# Antibody Fv designs against a Duncaniella nucleotidyltransferase family protein

The target is a nucleotidyltransferase family protein from uncultured Duncaniella sp.

Target sequence (residues cited without a prefix): MKLIERHIQAILELCRKYKVKALYVFGSILTTRFNADSDVDFAVSFDKSRLTLDAYAENFFSFQFELEAIFKRRVDLVCYDAISNPVFRKEIDETKYQLYG

Starting Fv (heavy chain H: and light chain L:, each numbered sequentially): VH: DVQLQESGPSLVKPSQTLSLTCSVTGDSKRVTAVSWIRKFPGNRLEYMGFVNYRDFIKYNPSLKSRISITRDTSKNQYYLDLNSVTTEDTATYYCANALLDYWGQGTLVTVSA VL: DIVLTQSPATLSVTPGNSVSLSCRASQSVGSSLHWYQQKSHESPRLLIKYASTRESGIPSRFSGSGSGTDFTLSINSVETEDFGMYFCQQTYNWPYTFGGGTKLEIK

Backbone model:
Amino acid sequence: MKLIERHIQAILELCRKYKVKALYVFGSILTTRFNADSDVDFAVSFDKSRLTLDAYAENFFSFQFELEAIFKRRVDLVCYDAISNPVFRKEIDETKYQLYG
Amino acid sequence: DVQLQESGPSLVKPSQTLSLTCSVTGDSKRVTAVSWIRKFPGNRLEYMGFVNYRDFIKYNPSLKSRISITRDTSKNQYYLDLNSVTTEDTATYYCANALLDYWGQGTLVTVSA
Amino acid sequence: DIVLTQSPATLSVTPGNSVSLSCRASQSVGSSLHWYQQKSHESPRLLIKYASTRESGIPSRFSGSGSGTDFTLSINSVETEDFGMYFCQQTYNWPYTFGGGTKLEIK
């Protein structure tokens, strides 16, 4: 969480820029296993009602790219509303921490 | 630590393709994307484009019909091709990390007949 | 494209004095504005990211402020190694763009 706190203002600005509905962090960054080589795991919801499929995809990859620029490391980004695996969905819901929305 | 280094020809004739390589060494996992930037005579900087490790690519619209950025993951190398060059493409070319916190040393490319 | 206008073009200063460099955007870039130093025969060096966050290893005499369209890089007590070019850059809208630069030179 220290890494998130260090960059929280930049993260919030990106959320406003890309009109993010909700942003969650999950995975190892919330645990003692997180280290300099760890990826950062986010789940994001966008307001799909305002976007074409092409614009949605562009926003997703651009948002991911800019998060990776902030953290200087790979970011795993999943679309929260599109999670179809119920075990994965439950794991995220039990461990996630909301940053925006 | 991460090191980026540009390589390629220093002189290119008009109408040819300018081809440069950016080699990434050291802690390369921190380089999630490589950007190409050029500095013209007179200190004007232009962000040309980038490619990330997932092959998400953007090109400056002023260059999109002439520019190609590619990579070879097995070599940790990134490539810039700029087609149909003119003397106005004479510049120092840099590769850099996504947030531009690591830069190569730059390479001067002169386009001259 | 978002145009970044830096002023002044050249700033002459005696070491030990403080200076402020201006960058103005043609439209809001939020806080997605970054500052670079480039000394003669060197590559650019990131100083300040996201308007006000100092990059690791950058001396505390450098600071950044502003949001939206008006941004300032401040250098308190300029040292001789600070002379060179300073550029601002926005990453709010594609294509990303740079300002024209400010040359900081000894008075």

All structures and outcomes here come from computation, and no affinity has been measured.

## 1. L:Tyr92Pro

With L:Tyr92Pro in CDR-L3, the binder is predicted to hold the target more loosely than the starting design, which serves as the reference. Proline keeps tyrosine's packing and backbone hydrogen bond with Lys17 and adds contact with Leu14 and Glu66, while L:Tyr96 engages Phe65 and Glu66. These gains do not explain the decline, which may reflect the lost aromatic face or a constrained loop.

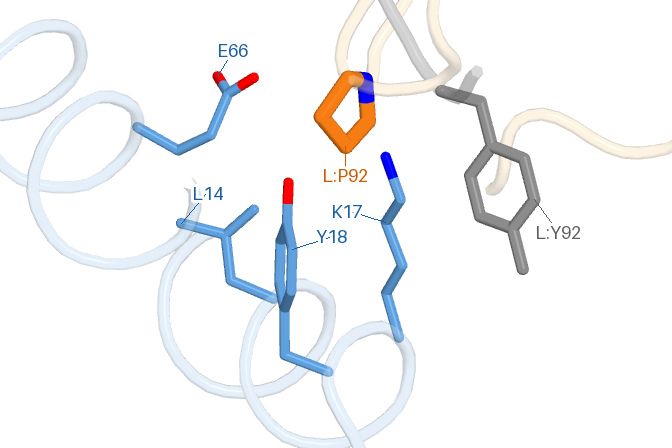
L:Tyr92Pro near Leu14, Lys17, Tyr18 and Glu66, with the old side chain gray, the new one orange and target residues blue. The close-ups each come from a single predicted structure, whose polar contacts are dashed; the description keeps to bonds found in a majority of the models.

## 2. L:Tyr50His

Following L:Tyr50His in CDR-L2, the target is expected to be bound about as well as by the reference. Tyrosine rests on Ala10 and Ile70, whereas the smaller histidine only grazes Ile70. Either that packing is worth little, or a new contact between L:Tyr96 and Phe65 offsets its loss. Tyrosine stays.

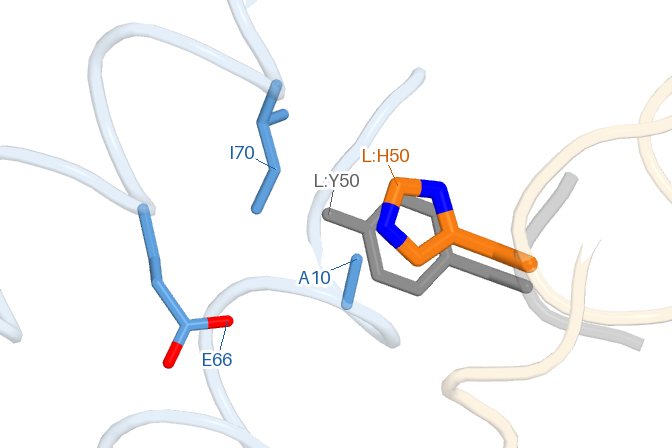
L:Tyr50His with Ala10, Glu66 and Ile70 of the target.

## 3. H:Asn52Glu

Predicted binding, given H:Asn52Glu in CDR-H2, drops sharply. Asparagine lies at the edge of contact with Phe65 and Glu68, and the glutamate variant yields no reliable binding arrangement to inspect. A negative charge between a hydrophobic ring and another carboxylate is a plausible cause. The swap is discarded.

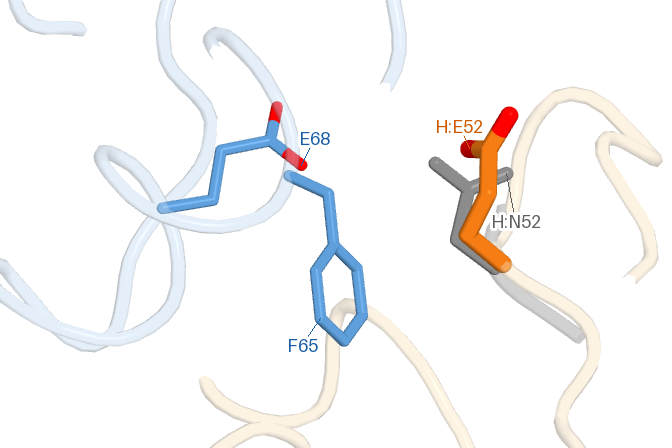
H:Asn52Glu beside the target's Phe65 and Glu68.

## 4. H:Thr32Ile, H:Phe56Tyr and L:Tyr92Trp

With H:Thr32Ile, H:Phe56Tyr and L:Tyr92Trp applied, modelled binding is enhanced, and this design becomes the reference. In CDR-H1, isoleucine lies against Glu68, Arg73 and Arg74 as threonine does, but offers their aliphatic stems more hydrocarbon. In CDR-H2, tyrosine retains the packing on Phe61, Ser62 and Phe65 and adds hydrogen bonds to Glu58 and Ser62. Tryptophan preserves the Lys17 interactions and extends to Glu13.

H:Ala33 loses its packing on Phe65, and L:Thr91 its backbone hydrogen bond to Lys17. Because the swaps arrive together, none can be credited individually.

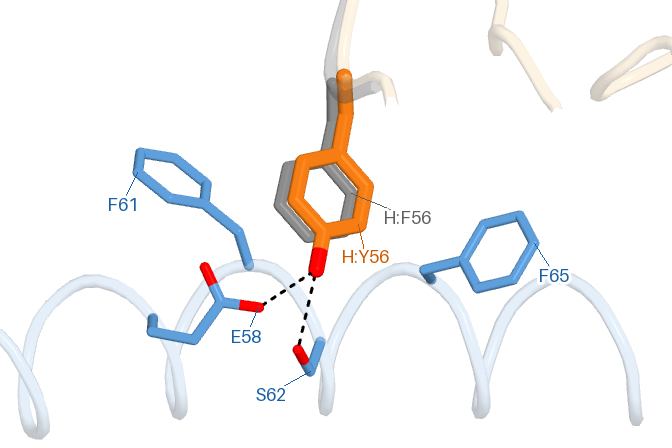
H:Phe56Tyr with Glu58, Phe61, Ser62 and Phe65 of the target.

## 5. L:Glu55Lys

L:Glu55Lys, in CDR-L2, is predicted to be affinity-reducing. Glutamate forms a salt bridge with Lys72, while lysine finds no stable partner. The reversal probably also crowds positive charge here, since the framework residue L:Lys49 already sits near Lys72. L:Thr91 regains its bond to Lys17 and L:Trp92 slips off Glu13. Glutamate is retained.

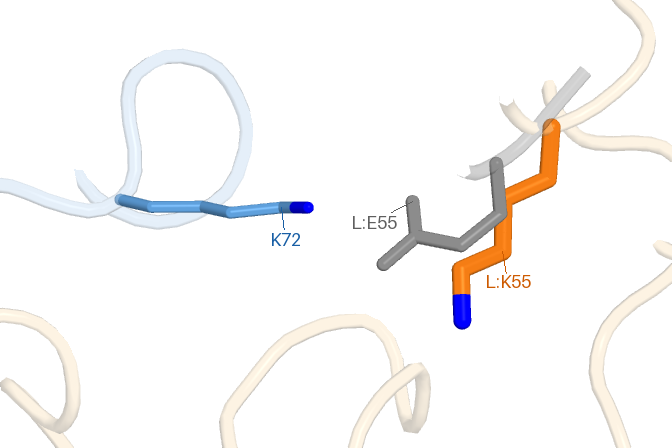
L:Glu55Lys and the target's Lys72.

## 6. H:Ile32Pro

Swap in H:Ile32Pro and the Fv ends up a weaker binder in the model. Proline touches Glu68, Arg73 and Arg74 just as isoleucine does, but its surroundings shift. H:Asp27 approaches the like-charged Asp37, H:Asn52 leaves Phe65 and H:Arg54 leaves Gln64. Proline may distort CDR-H1 at a cost that restored contacts from H:Ala33 and L:Thr91 cannot repay. Isoleucine stays.

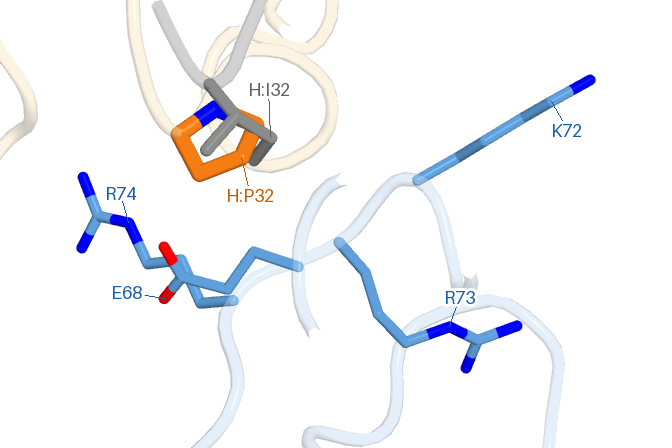
H:Ile32Pro with Glu68, Lys72, Arg73 and Arg74 of the target.

## 7. H:Phe50Ser

With H:Phe50Ser in CDR-H2, the binder is predicted to grip the target more loosely than the reference. Phenylalanine packs against Phe65, which the small, polar serine hardly reaches, and the salt bridge from H:Lys58 to Glu58 also disappears. New contacts from H:Ala33, H:Ala98 and L:Ser32 apparently cannot make up for these losses, and the swap is dropped.

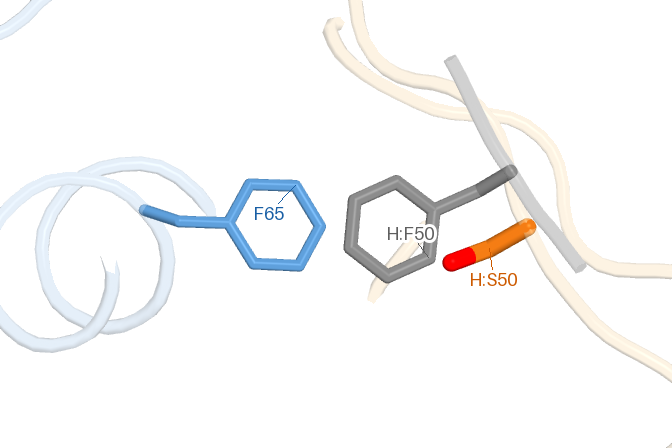
H:Phe50Ser next to the target's Phe65.

## 8. H:Ile32Leu, H:Tyr53Leu and L:Tyr96Arg

Following H:Ile32Leu, H:Tyr53Leu and L:Tyr96Arg, the target is expected to be bound far worse than by the reference. H:Leu32 keeps Glu68 and Arg73 but misses Arg74. In CDR-H2, H:Tyr53 hydrogen-bonds to Glu68 and packs on Glu68 and Arg74, whereas leucine makes no lasting contact. In CDR-L3, arginine leans on Phe65, which tyrosine only brushes.

H:Arg54 also comes close to the like-charged Arg74, and H:Tyr56 loses packing on Ser62 and Phe65. Weakened coverage of Glu68 and Arg74 is a likely contributor, but no swap is isolated and none is kept.

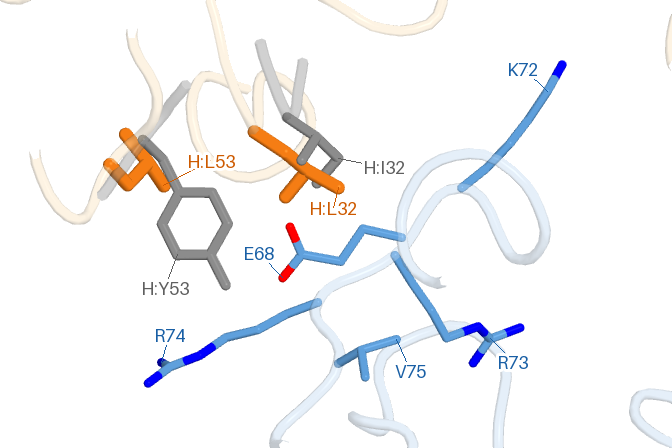
H:Ile32Leu and H:Tyr53Leu with Glu68, Lys72, Arg73, Arg74 and Val75 of the target.

## 9. L:Thr91Lys

Predicted binding, given L:Thr91Lys in CDR-L3, stays about level. Both residues make only marginal contact with Lys17 and Glu66, so the added charge seems to find neither a partner nor a serious conflict. H:Ile32 loses its packing on Arg74 without evident cost. The reference is unchanged.

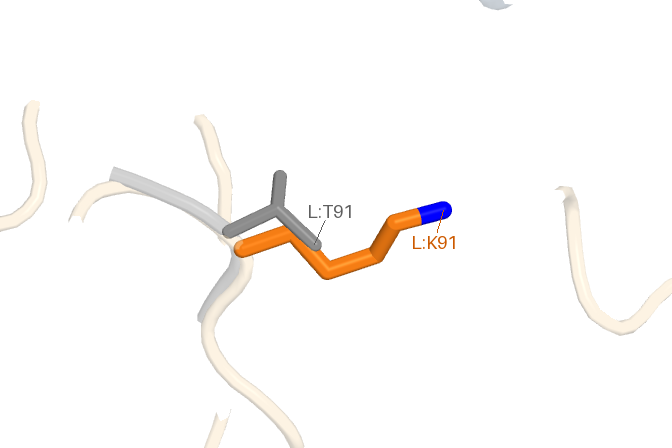
L:Thr91Lys, with no target residue close enough to be drawn.

## 10. H:Leu99Pro

With H:Leu99Pro applied in CDR-H3, modelled binding is enhanced, and the design becomes the reference. Leucine and proline both pack on Ala69, so the contacts do not account for the gain. Proline restricts backbone rotation and may hold this short loop in a shape that suits the target.

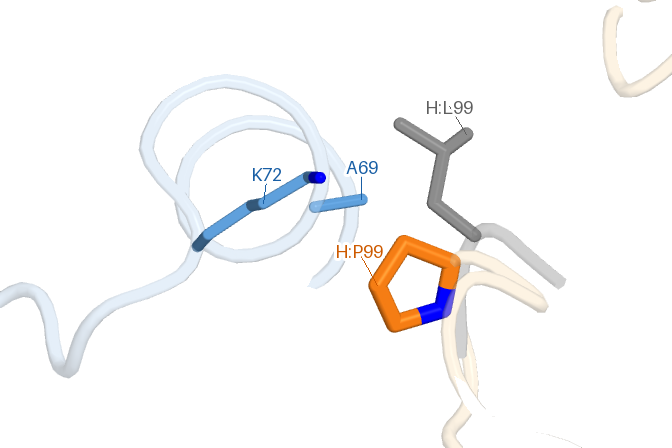
H:Leu99Pro with the target's Ala69 and Lys72.

## 11. H:Tyr56Phe

H:Tyr56Phe, which restores the starting residue, is predicted to be roughly affinity-neutral. Removing the hydroxyl removes the hydrogen bonds to Glu58 and Ser62, but the ring still covers Phe61, Ser62 and Phe65, and H:Arg54 picks up a bond to the Val75 backbone. The ring appears to matter more than the hydroxyl, which suggests that the gain in design 4 comes mainly from the other swaps. Tyrosine stays.

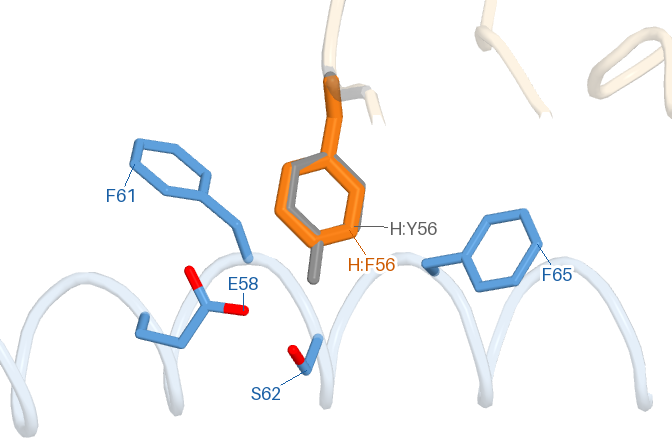
H:Tyr56Phe with Glu58, Phe61, Ser62 and Phe65 of the target.

## 12. H:Phe50Tyr

Swap in H:Phe50Tyr and the Fv is computed to be a weaker binder. Either ring packs on Phe65, and H:Ile32 now reaches it too, but H:Tyr56 loses its packing on Ser62 and Phe65. The hydroxyl may crowd this cluster or be hard to bury. Together with design 7, this points to a site that prefers a plain hydrophobic ring, and phenylalanine is retained.

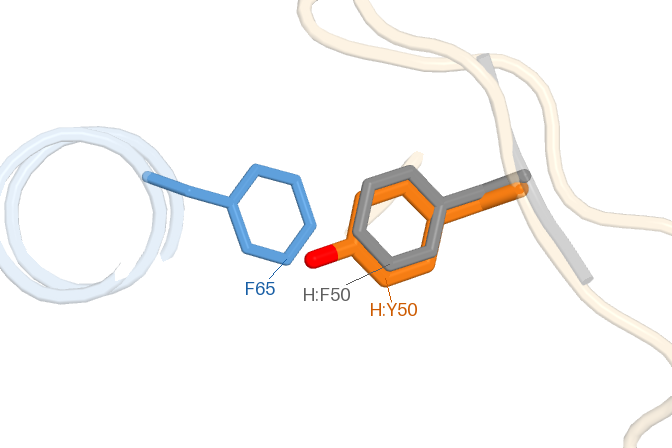
H:Phe50Tyr beside the target's Phe65.

## 13. H:Ala33Pro

With H:Ala33Pro in CDR-H1, the binder is predicted to hold the target more loosely than the reference. Proline turns alanine's glancing contact with Phe65 into real packing. However, H:Ala98 comes off Phe65, H:Ile32 off Lys72 and L:Trp92 off Glu13. The local gain seems to come at the expense of the wider fit, so alanine stays.

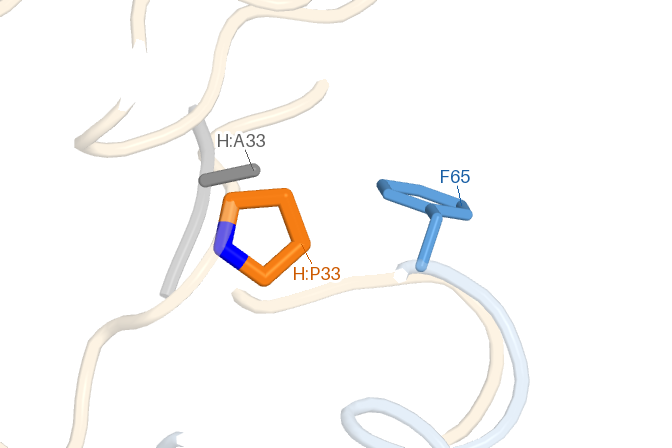
H:Ala33Pro beside the target's Phe65.

## 14. L:Ser32Phe

Following L:Ser32Phe in CDR-L1, the target is expected to be bound better than by the reference, which this design replaces. Serine scarcely reaches Glu13, whereas phenylalanine spreads over Ala10, Glu13 and Leu14, and L:Tyr96 settles against Phe65. The ring probably fills open space over a partly hydrophobic helix face.

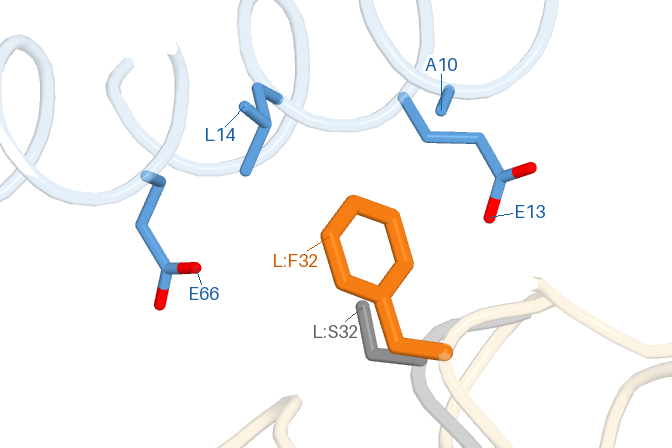
L:Ser32Phe with Ala10, Glu13, Leu14 and Glu66 of the target.

## 15. H:Tyr56Phe

Predicted binding, given H:Tyr56Phe on the new reference, stays about level. The hydrogen bonds to Glu58 and Ser62 again vanish, while packing on Glu58, Phe61, Ser62 and Phe65 persists. With no compensating contact this time, the hydroxyl looks still more dispensable. The reference keeps tyrosine.

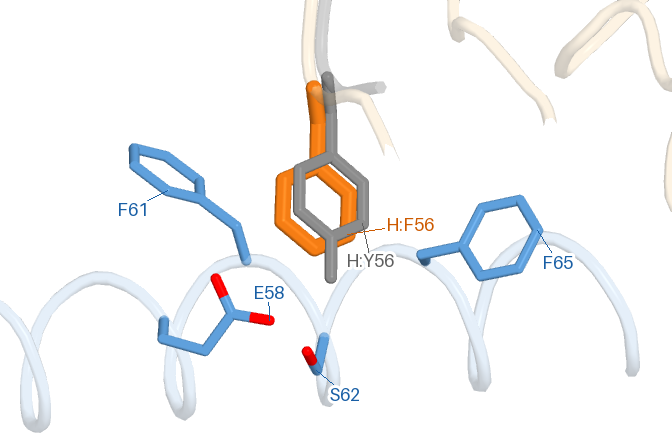
H:Tyr56Phe with the target's Glu58, Phe61, Ser62 and Phe65.

## 16. L:Tyr96Asn

With L:Tyr96Asn applied, modelled binding is essentially maintained. Tyrosine packs on Phe65 and hydrogen-bonds to Glu66, while the shorter asparagine makes no consistent contact. The lost interactions would suggest a decline, but the heavy chain may already cover Phe65 adequately. The swap is not adopted.

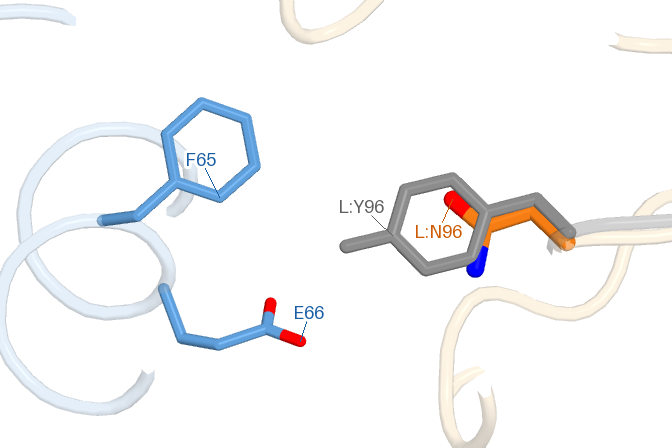
L:Tyr96Asn with the target's Phe65 and Glu66.

## 17. L:Trp92Arg

L:Trp92Arg is predicted to be strongly affinity-reducing. Arginine keeps the packing and backbone hydrogen bond with Lys17, but places a positive charge beside it and gives up tryptophan's contact with Glu13. L:Phe32 also loses Ala10. Repulsion probably compounds the loss of the aromatic surface, which proline also lacks in design 1. Tryptophan stays.

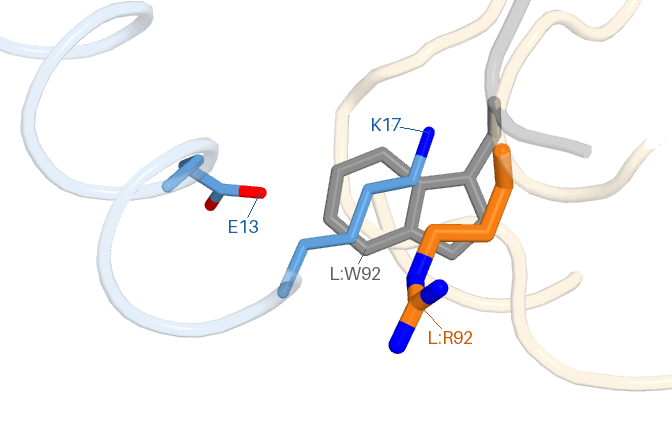
L:Trp92Arg with the target's Glu13 and Lys17.

## The best design and what the target favors

Design 14 is the best overall, combining H:Thr32Ile, H:Phe56Tyr, H:Leu99Pro, L:Ser32Phe and L:Tyr92Trp. It is predicted to bind far better than the starting design, and its interface is modelled with confidence.

Final sequence: VH: DVQLQESGPSLVKPSQTLSLTCSVTGDSKRVIAVSWIRKFPGNRLEYMGFVNYRDYIKYNPSLKSRISITRDTSKNQYYLDLNSVTTEDTATYYCANAPLDYWGQGTLVTVSA VL: DIVLTQSPATLSVTPGNSVSLSCRASQSVGSFLHWYQQKSHESPRLLIKYASTRESGIPSRFSGSGSGTDFTLSINSVETEDFGMYFCQQTWNWPYTFGGGTKLEIK

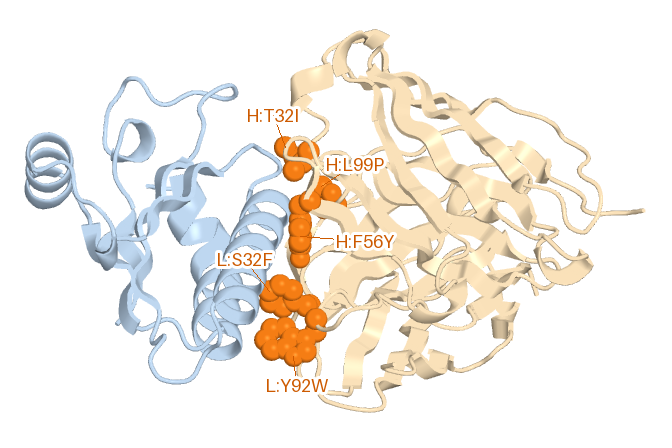
The final complex, with the target pale blue, the binder pale orange and side chains that differ from the start as orange spheres.

The predictions favor hydrophobic cover on two helical surfaces. Around Phe65, they favor phenylalanine at H:50, either phenylalanine or tyrosine at H:56, and proline at H:99 against Ala69. Along Ala10, Glu13, Leu14 and Lys17, they favor phenylalanine at L:32 and a large, uncharged aromatic at L:92. H:Ile32 and H:Tyr53 cover Glu68 and Arg74, although their separate contributions are unresolved.

Complementary charges surround this packing. Lys72 pairs with L:Glu55 and H:Asp101, Asp76 with H:Arg54, and Glu58 with H:Lys58. Of these binder residues, only L:Glu55 is tested directly, and the predictions favor keeping it acidic. L:50, L:91 and L:96 each tolerate the single swap tried alone there.

The predictions argue against placing like charges near Glu68, Lys72 or Lys17, against shrinking H:Phe50 or adding a hydroxyl to it, and against proline at H:32, H:33 or L:92.